User: My binder covers a stretch of β-sheet on pyrimidine/purine nucleoside phosphorylase from Pantoea, pairing its strands with the target's N-terminal strands and laying two helices across the sheet's face.

The target is: MSDTLTFDRTYIFFDGRVVLRDFYQDDIKLTMGYMAKGEFKWLADKTERFTIVSGLANFIFDGKIIPAEPGSIITVPEGKTFTVHVSEPIDYRCYYG

The starting 63-residue minibinder is: RFEAAENPYVVRNKFTLTKNSNDIQIFLIYIREALEKSGAKDPKQIQEILERQLKQVLEVLSS

The predicted pose of the binder on its target:
Amino acid sequence: MSDTLTFDRTYIFFDGRVVLRDFYQDDIKLTMGYMAKGEFKWLADKTERFTIVSGLANFIFDGKIIPAEPGSIITVPEGKTFTVHVSEPIDYRCYYG
Amino acid sequence: RFEAAENPYVVRNKFTLTKNSNDIQIFLIYIREALEKSGAKDPKQIQEILERQLKQVLEVLSS
């Protein structure tokens, strides 16, 4: 793997309670995200593949509650609206497609 | 995708980041500035976010 990242964009919501950073590594898009304790609603414009690095949360969509802890991998299909209910602030990585 | 009716503070910081200490310092400066401009006021919150983001960057660059 490359030992470099192309840094692109920072998105900050709610005065820093959610921080998303978009990178590219070997032309593959990667988001490194932080969500504080709370509840946040999202739309998956593309399939989103979350890897949870730290914290505790529930991913909620299609009437399902999917618990997330360090090491969890959650896939949210393209077109789905989902909620992340964060009980302990999370760090995650997200890949697309 | 973002929560409906919510507009993030967006900053474009296009550059190459490596494990080089200068790159890391520039990265941290940019994140801190973005957080402060977005409305984050608590120095402890800002520092925690910086440490979390740096840890992830280093893990990815090491993998």
């Amino acid at each position: 793997m490359s030992d470099t990242l192309t840094f692109d964009r920072t998105y900050i919501f709610f005065d820093g309670r959610v921080v998303l950073r978009d990178f590219y590594q070997d032309d593959i898009k990667l988001t490194m995200g932080y969500m504080a304790k709370g509840e946040f609603k999202w739309l998956a414009d593309k399939t989103e593949r979350f890897t949870i690095v730290s914290g505790l949360a529930n991913f909620i969509f299609d009437g399902k509650i999917i618990p997330a802890e360090p090491g969890s991998i959650i896939t949210v299909p393209e077109g789905k609206t989902f909620t992340v209910h964060v009980s302990e602030p999370i760090d995650y990585r997200c890949y697309y497609g | 995708r973002f929560e409906a009716a919510e507009n993030p503070y967006v900053v474009r910081n296009k550059f190459t980041l490596t494990k080089n200490s200068n790159d890391i310092q520039i990265f941290l400066i940019y994140i801190r500035e973005a957080l402060e401009k977005s409305g984050a006021k608590d120095p402890k919150q800002i520092q925690e976010i910086l440490e979390r983001q740096l840890k992830q960057v280093l893990e990815v660059l090491s993998s």

How should I read the effects of mutating the binder?

Model: As predictions: every structure and outcome here is computed, with nothing measured experimentally. Each trial mutates the incumbent, the best design so far, and is compared with it.

User: Binder Tyr9, in the first strand, pairs its backbone with target Ile12. What does Y9R do?

Model: It is predicted to diminish binding sharply, so Tyr9 stays. Arginine keeps the backbone pairing, and the local contacts do not explain the loss.

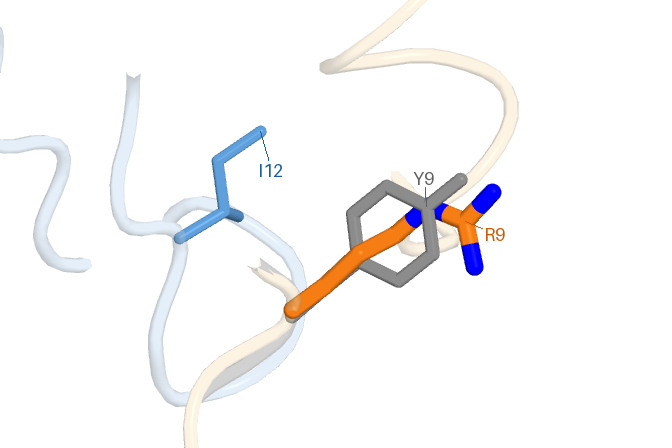
Y9R beside target Ile12, with the old side chain gray, the new one orange and target residues blue. The close-ups each come from a single predicted structure, whose polar contacts are dashed; the text counts only contacts that most of the models share.

User: What about V10N/Y30I/S38L? Binder Val10 rests on target Tyr11, while binder Tyr30 grazes target Phe7 and binder Ser38 meets target Ile12.

Model: This variant is far inferior by the score and is dropped. It cannot be placed reliably on the target. Asparagine may weaken the strand, which valine suits better, but no mutation is tested alone.

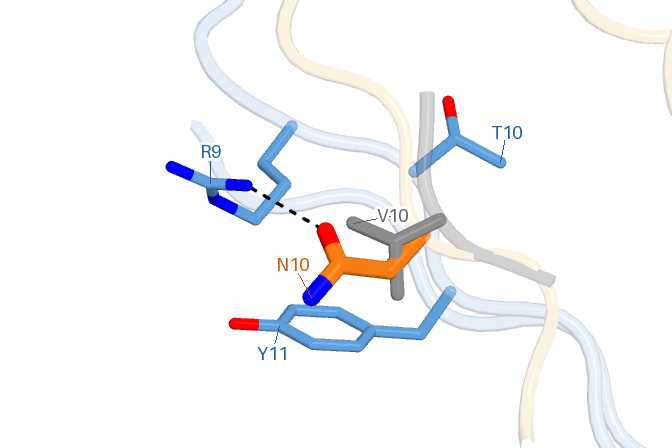
V10N with target Arg9, Thr10 and Tyr11.

User: Binder Arg1 only brushes target Trp42, Leu43, Asp45 and Glu48. How does R1V fare?

Model: Predicted binding is about the same, and the incumbent stands. Valine settles against target Glu48 and Phe50, apparently adding too little to matter.

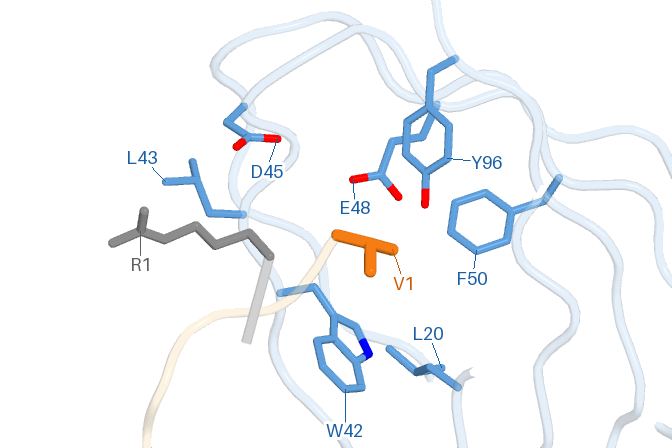
R1V near target Trp42, Glu48 and Phe50.

User: Consider E6L/L17H/S38A/Q56M. In order, the old residues touch target Phe14, pair with target Leu5, lean on target Ile12, and hydrogen-bond to target Gly33, Tyr92 and Arg93.

Model: The set is predicted to destabilize the complex greatly and is discarded. No dependable binding arrangement emerges. Disturbing a paired strand and a polar network together may be responsible.

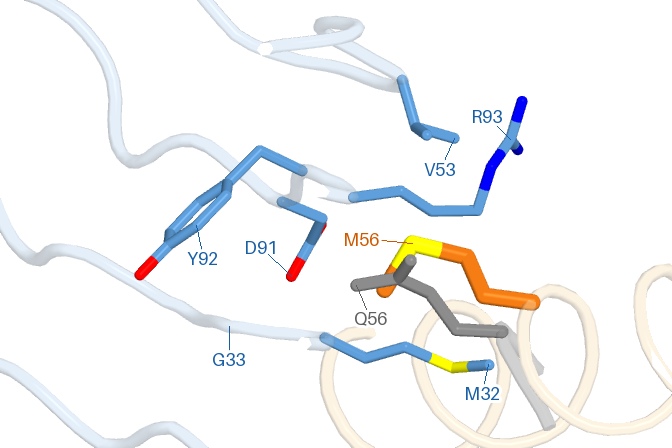
Q56M among target Met32, Gly33, Asp91, Tyr92 and Arg93.

User: And N13H? Binder Asn13, between the strands, contacts target Phe7 and pairs with the backbone of target Asp8.

Model: The modelled interface improves, making this the incumbent. Histidine keeps those contacts, packs against target Asp8 and Arg9, and hydrogen-bonds to target Thr10. Binder Tyr30 and Ile31 also close onto target Phe7. A ring that both packs and hydrogen-bonds probably suits this partly polar spot.

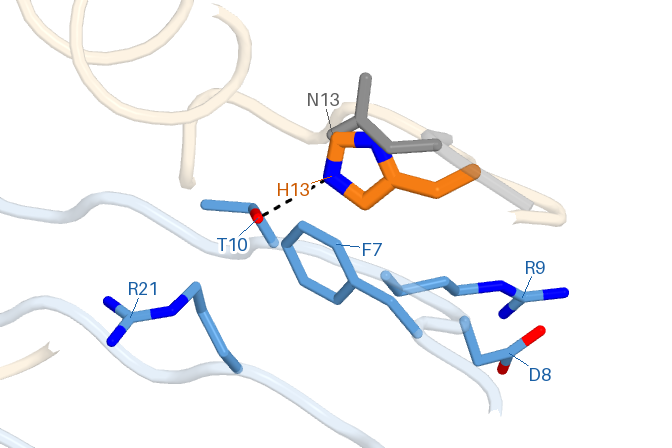
N13H with target Phe7, Asp8, Arg9 and Thr10.

User: What happens with F27H/Q53N/L61P? Binder Phe27 covers target Phe7, Arg21 and Phe23; binder Gln53 hydrogen-bonds to that arginine; binder Leu61 touches target Asp3, Thr4 and Leu5.

Model: The result is expected to be a weaker binder and is not kept. Binder His27 hydrogen-bonds to target Arg21 but leaves target Phe23, and binder Asn53 bonds to target Asp91, Tyr92 and Arg93. Proline makes no lasting contact. Lost hydrophobic packing may outweigh the new polar bonds.

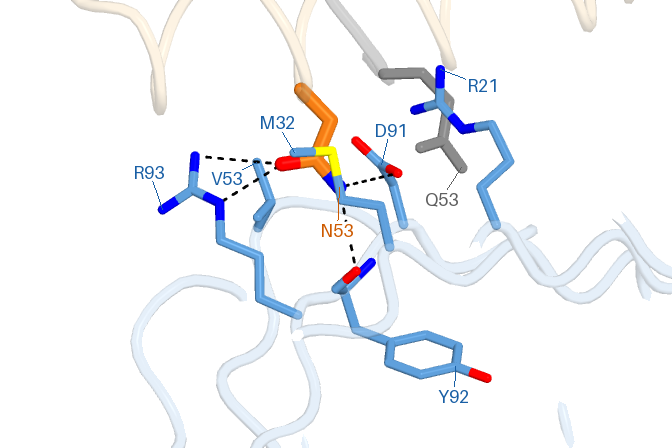
Q53N near target Arg21, Asp91 and Arg93, with the old binder overlaid on the new pose.

User: Binder Thr18 lies against target Thr4, just past the second strand. Does T18H matter?

Model: It is about level by the score, so Thr18 remains. Histidine touches the same threonine, suggesting that its ring finds nothing extra here.

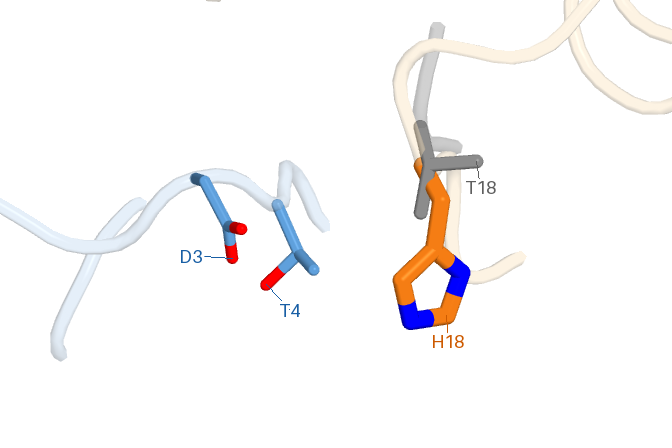
T18H beside target Asp3 and Thr4.

User: How about F27Y, where the binder's first helix meets target Phe7, Arg21 and Phe23?

Model: It is predicted to boost binding and is carried forward. Tyrosine stays against both target phenylalanines and hydrogen-bonds to target Arg21. It likely supplies a polar partner while preserving the aromatic packing that histidine partly gives up.

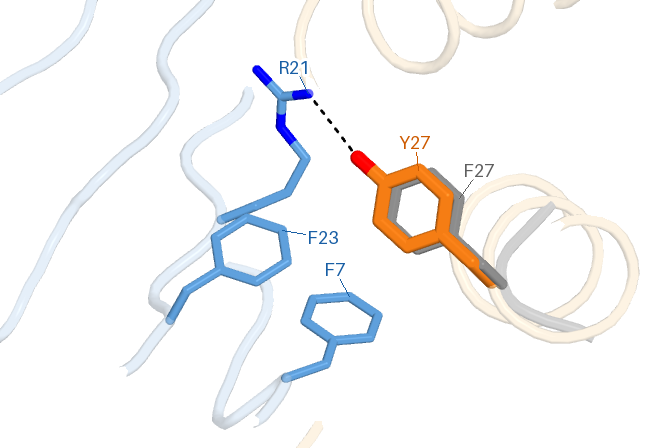
F27Y with target Phe7, Arg21 and Phe23.

User: Take V10S/A34S/V57F/E59Q. Binder Val10 contacts target Tyr11, binder Ala34 skims target Thr10 and Ile12, binder Val57 meets target Met32, and binder Glu59 forms a salt bridge with target Arg93.

Model: The modelled interface deteriorates, and the incumbent holds. Binder Ser10 adds a hydrogen bond to target Arg9, binder Ser34 touches target Ile12, and binder Phe57 turns to target Leu5 and Phe23. Target Arg93 loses the salt bridge and its contacts with binder Gln56, which may contribute.

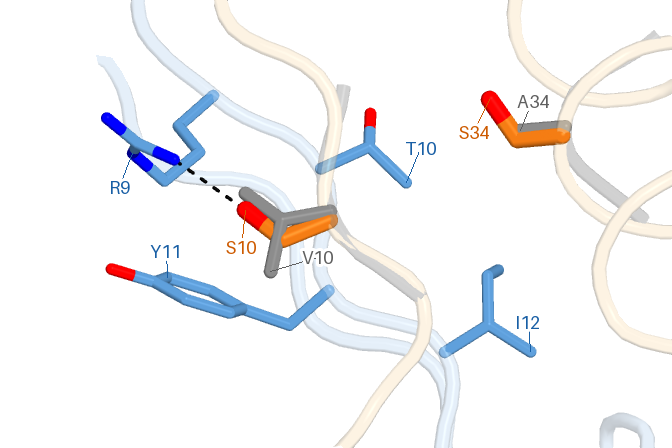
V10S/A34S along target Arg9 through Ile12.

User: Binder Gly39, in the loop after the first helix, hardly reaches target Asp15. What of G39N?

Model: It is predicted to destabilize the complex, so glycine stays. Asparagine finds no consistent partner, the binder shifts, and its Tyr27 leaves target Phe7. The loop may need glycine's backbone freedom.

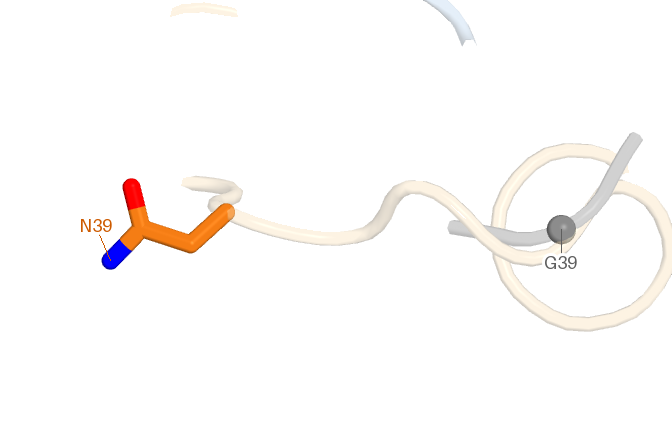
G39N, with the old binder overlaid on the new pose and no target residue near enough to draw.

User: And I49M/R52S/L61V? Binder Ile49 and Arg52 rest on target Tyr34, the arginine also forming a salt bridge with target Asp91. Binder Leu61 touches target Thr4 and Leu5.

Model: This is expected to be a much weaker binder and is set aside. Methionine still meets target Tyr34, valine keeps only target Leu5, and serine offers just a hydrogen bond to target Asp91. Losing arginine's charge and reach is a plausible cause, though it is not isolated.

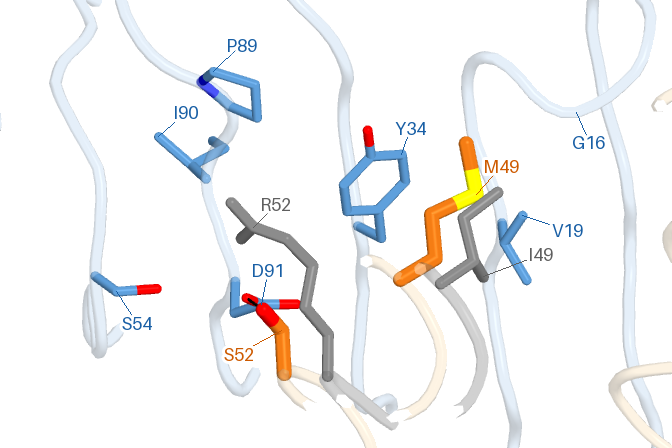
I49M/R52S near target Val19, Tyr34 and Asp91.

User: What does R52E alone do at that contact with target Tyr34 and Asp91?

Model: It is predicted to diminish binding severely, and binder Arg52 is retained. Glutamate holds on to nothing, and the binder moves on the sheet. Repulsion from target Asp91 probably replaces the attraction.

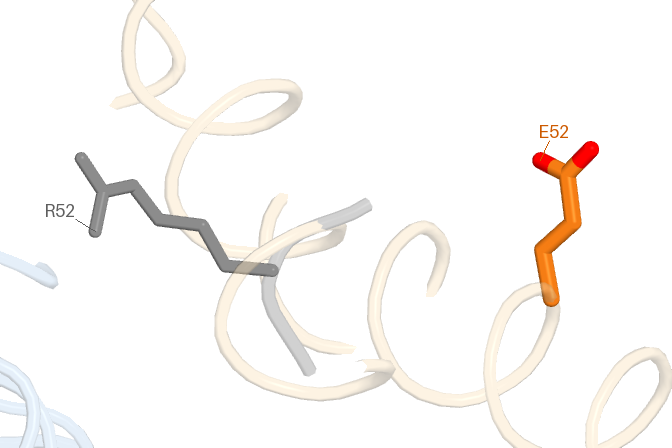
R52E, with the old binder superimposed on the new pose and no target residue within drawing range.

User: How does F2H/E3M/L61R compare? Binder Phe2 sits on target Phe13 and Trp42, binder Glu3 on target Lys41, and binder Leu61 on target Thr4 and Leu5.

Model: By the score it is far inferior, leaving the incumbent in place. Binder His2 enters a target pocket lined by Trp42, Phe50 and Phe82, hydrogen-bonding to target Glu48 and Tyr92. Binder Met3 pairs with the backbone of target Leu43, while binder Arg61 has no stable contact. Losing the phenylalanine and leucine packing may cost more than the pocket returns.

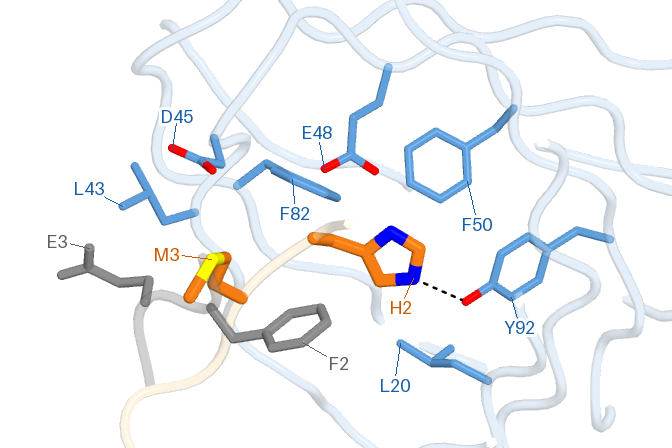
F2H/E3M near target Leu43, Glu48, Phe50 and Tyr92, with the old binder overlaid on the new pose.

User: What about R1H/F2L/E3M/V60N? Binder Arg1 grazes target Leu43 and Asp45, binder Phe2 and Glu3 sit as before, and binder Val60 touches target Leu5, Met32 and Arg93.

Model: This combination is predicted to stabilize the complex and becomes the incumbent. Now binder His1 fills the pocket, bonding to target Glu48 and Tyr92. Binder Leu2 pairs with target Leu43, and binder Met3 covers target Phe13, Phe14, Phe40 and Trp42. Binder Asn60 hydrogen-bonds to target Gln25, though the salt bridge to target Arg93 is lost. This register may help by filling the pocket while keeping the aromatic patch covered, but the credit belongs to the set.

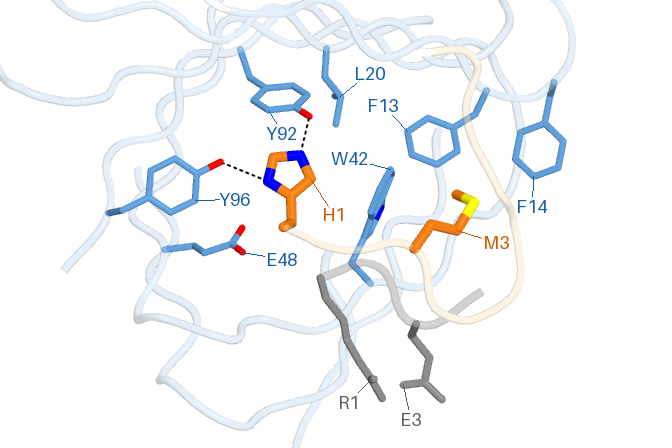
R1H/E3M with target Phe13, Trp42, Glu48 and Tyr92, the old binder overlaid on the new pose.

User: Binder Asn60 also rests on target Leu5 and Met32. What does N60F change?

Model: Binding is expected to be much the same, so Asn60 stays. Phenylalanine spreads over target Leu5, Gln25, Leu30, Met32 and Arg93, perhaps trading the hydrogen bond for packing of similar worth.

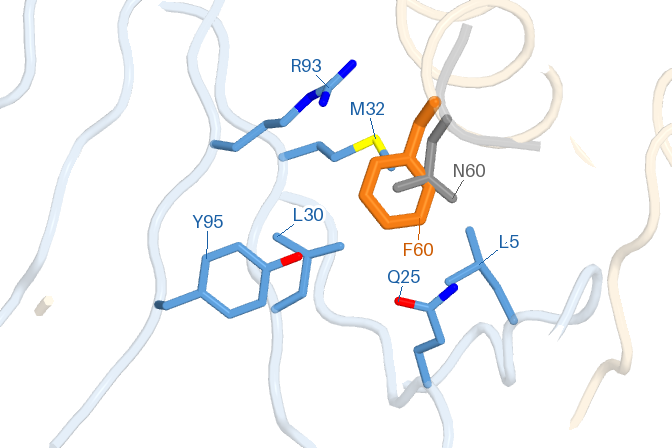
N60F among target Leu5, Gln25, Leu30, Met32 and Arg93.

User: Consider V11A/R12H/Q53A. Binder Val11 pairs with target Thr10, binder Arg12 lies against target Arg9, and binder Gln53 hydrogen-bonds to target Arg21.

Model: The variant is superior by the score and takes over as incumbent. Binder Ala11 keeps the backbone pairing, and binder His12 hydrogen-bonds to target Arg9. Binder Ala53 scarcely reaches target Arg21, which also loses its bond to binder Tyr27. Relief of repulsion between the arginines is a likely contributor, although the alanines may matter too.

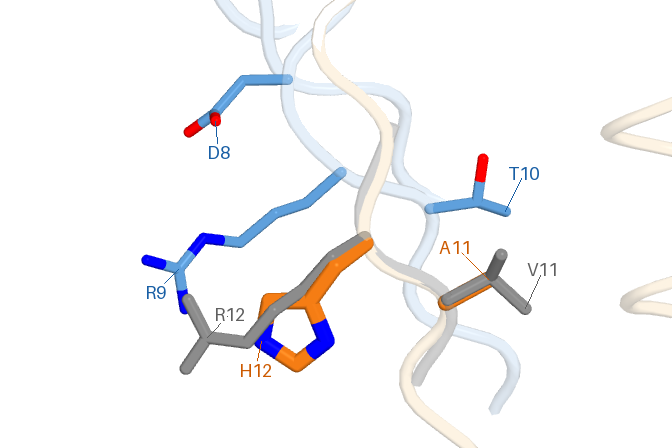
V11A/R12H beside target Asp8, Arg9 and Thr10.

User: Binder Leu2 pairs with target Leu43 and packs against it and target Asp45. How does L2Y do?

Model: The modelled interface deteriorates badly, and leucine is kept. Tyrosine retains the backbone bond but loses the packing, the pose changes, and binder Met3 leaves target Phe40. The larger, rigid ring probably fits poorly in this register.

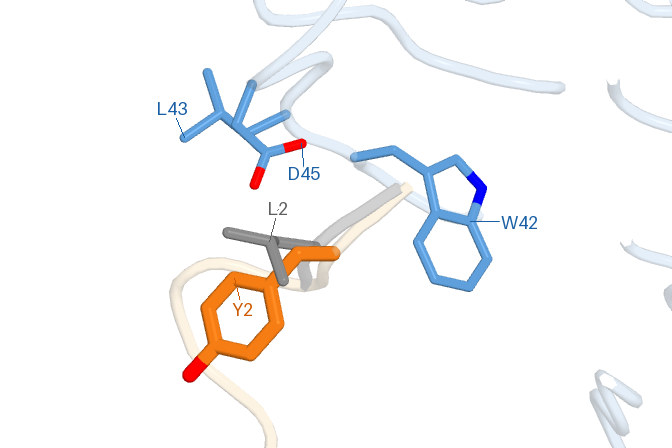
L2Y with target Trp42, Leu43 and Asp45.

User: And E6Q, where binder Glu6 lies on target Phe13 and Phe14?

Model: Predicted binding hardly changes, so Glu6 remains. Glutamine keeps the contact with target Phe14 only, and the charge appears unimportant here.

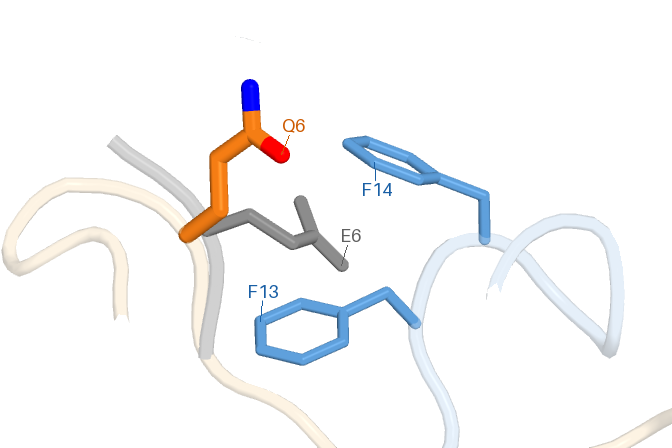
E6Q beside target Phe13 and Phe14.

User: Binder Ala53 makes only glancing contact with target Arg21. What follows from A53W?

Model: It is predicted to destabilize the complex greatly and is rejected. Tryptophan contacts target Val19, Arg21 and Tyr34 and hydrogen-bonds to target Asp91. However, binder Ala34 loses target Thr10 and Ile12, and binder His12 stops packing against target Arg9. The bulk may wedge the binder away from its other contacts.

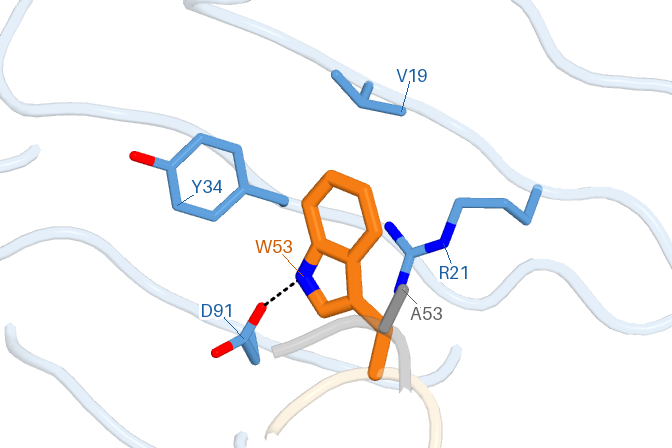
A53W among target Val19, Arg21, Tyr34 and Asp91.

User: Which design is best overall, and what does this target want?

Model: The best carries R1H/F2L/E3M/V11A/R12H/N13H/F27Y/Q53A/V60N. It is expected to be a much stronger binder than the start, and its interface is confidently modelled.

Its sequence is: HLMAAENPYVAHHKFTLTKNSNDIQIYLIYIREALEKSGAKDPKQIQEILERALKQVLENLSS

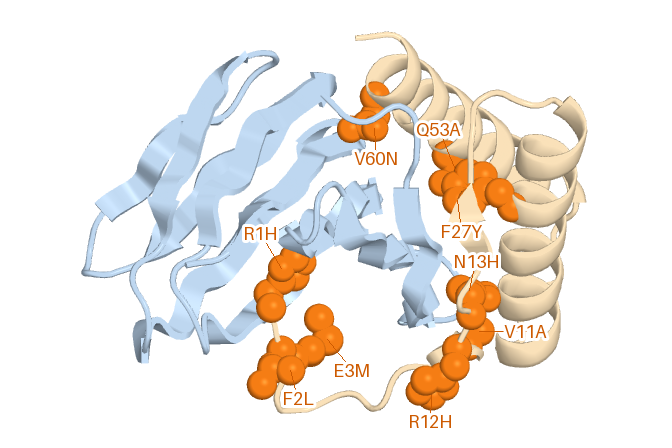
The whole complex, with the target pale blue, the binder pale orange and side chains changed from the start as orange spheres.

At the binder's N-terminus, the predictions favor a combination: histidine at position 1 in the aromatic pocket containing target Glu48, leucine at 2 against target Leu43, and methionine at 3 over target Phe13 and Trp42.

Along the strands, they favor backbone pairing with the target from Leu5 to Ile12. Binder position 9 prefers tyrosine to arginine, and 13 prefers histidine. Histidine at 12 also appears to suit target Arg9 better than a like charge does.

On the helices, they favor tyrosine at binder position 27 against target Phe7 and Phe23, and arginine at 52 against target Tyr34 and Asp91. Binder Gln56 and Leu61 look worth keeping, though they change only alongside other mutations. Binder positions 6, 18 and 60 tolerate the alternatives tried.

The predictions disfavor negative charge at binder position 52, tyrosine at 2, tryptophan at 53 and asparagine in place of Gly39. Extra local contacts seem to help only when the rest of the binder stays seated on the sheet.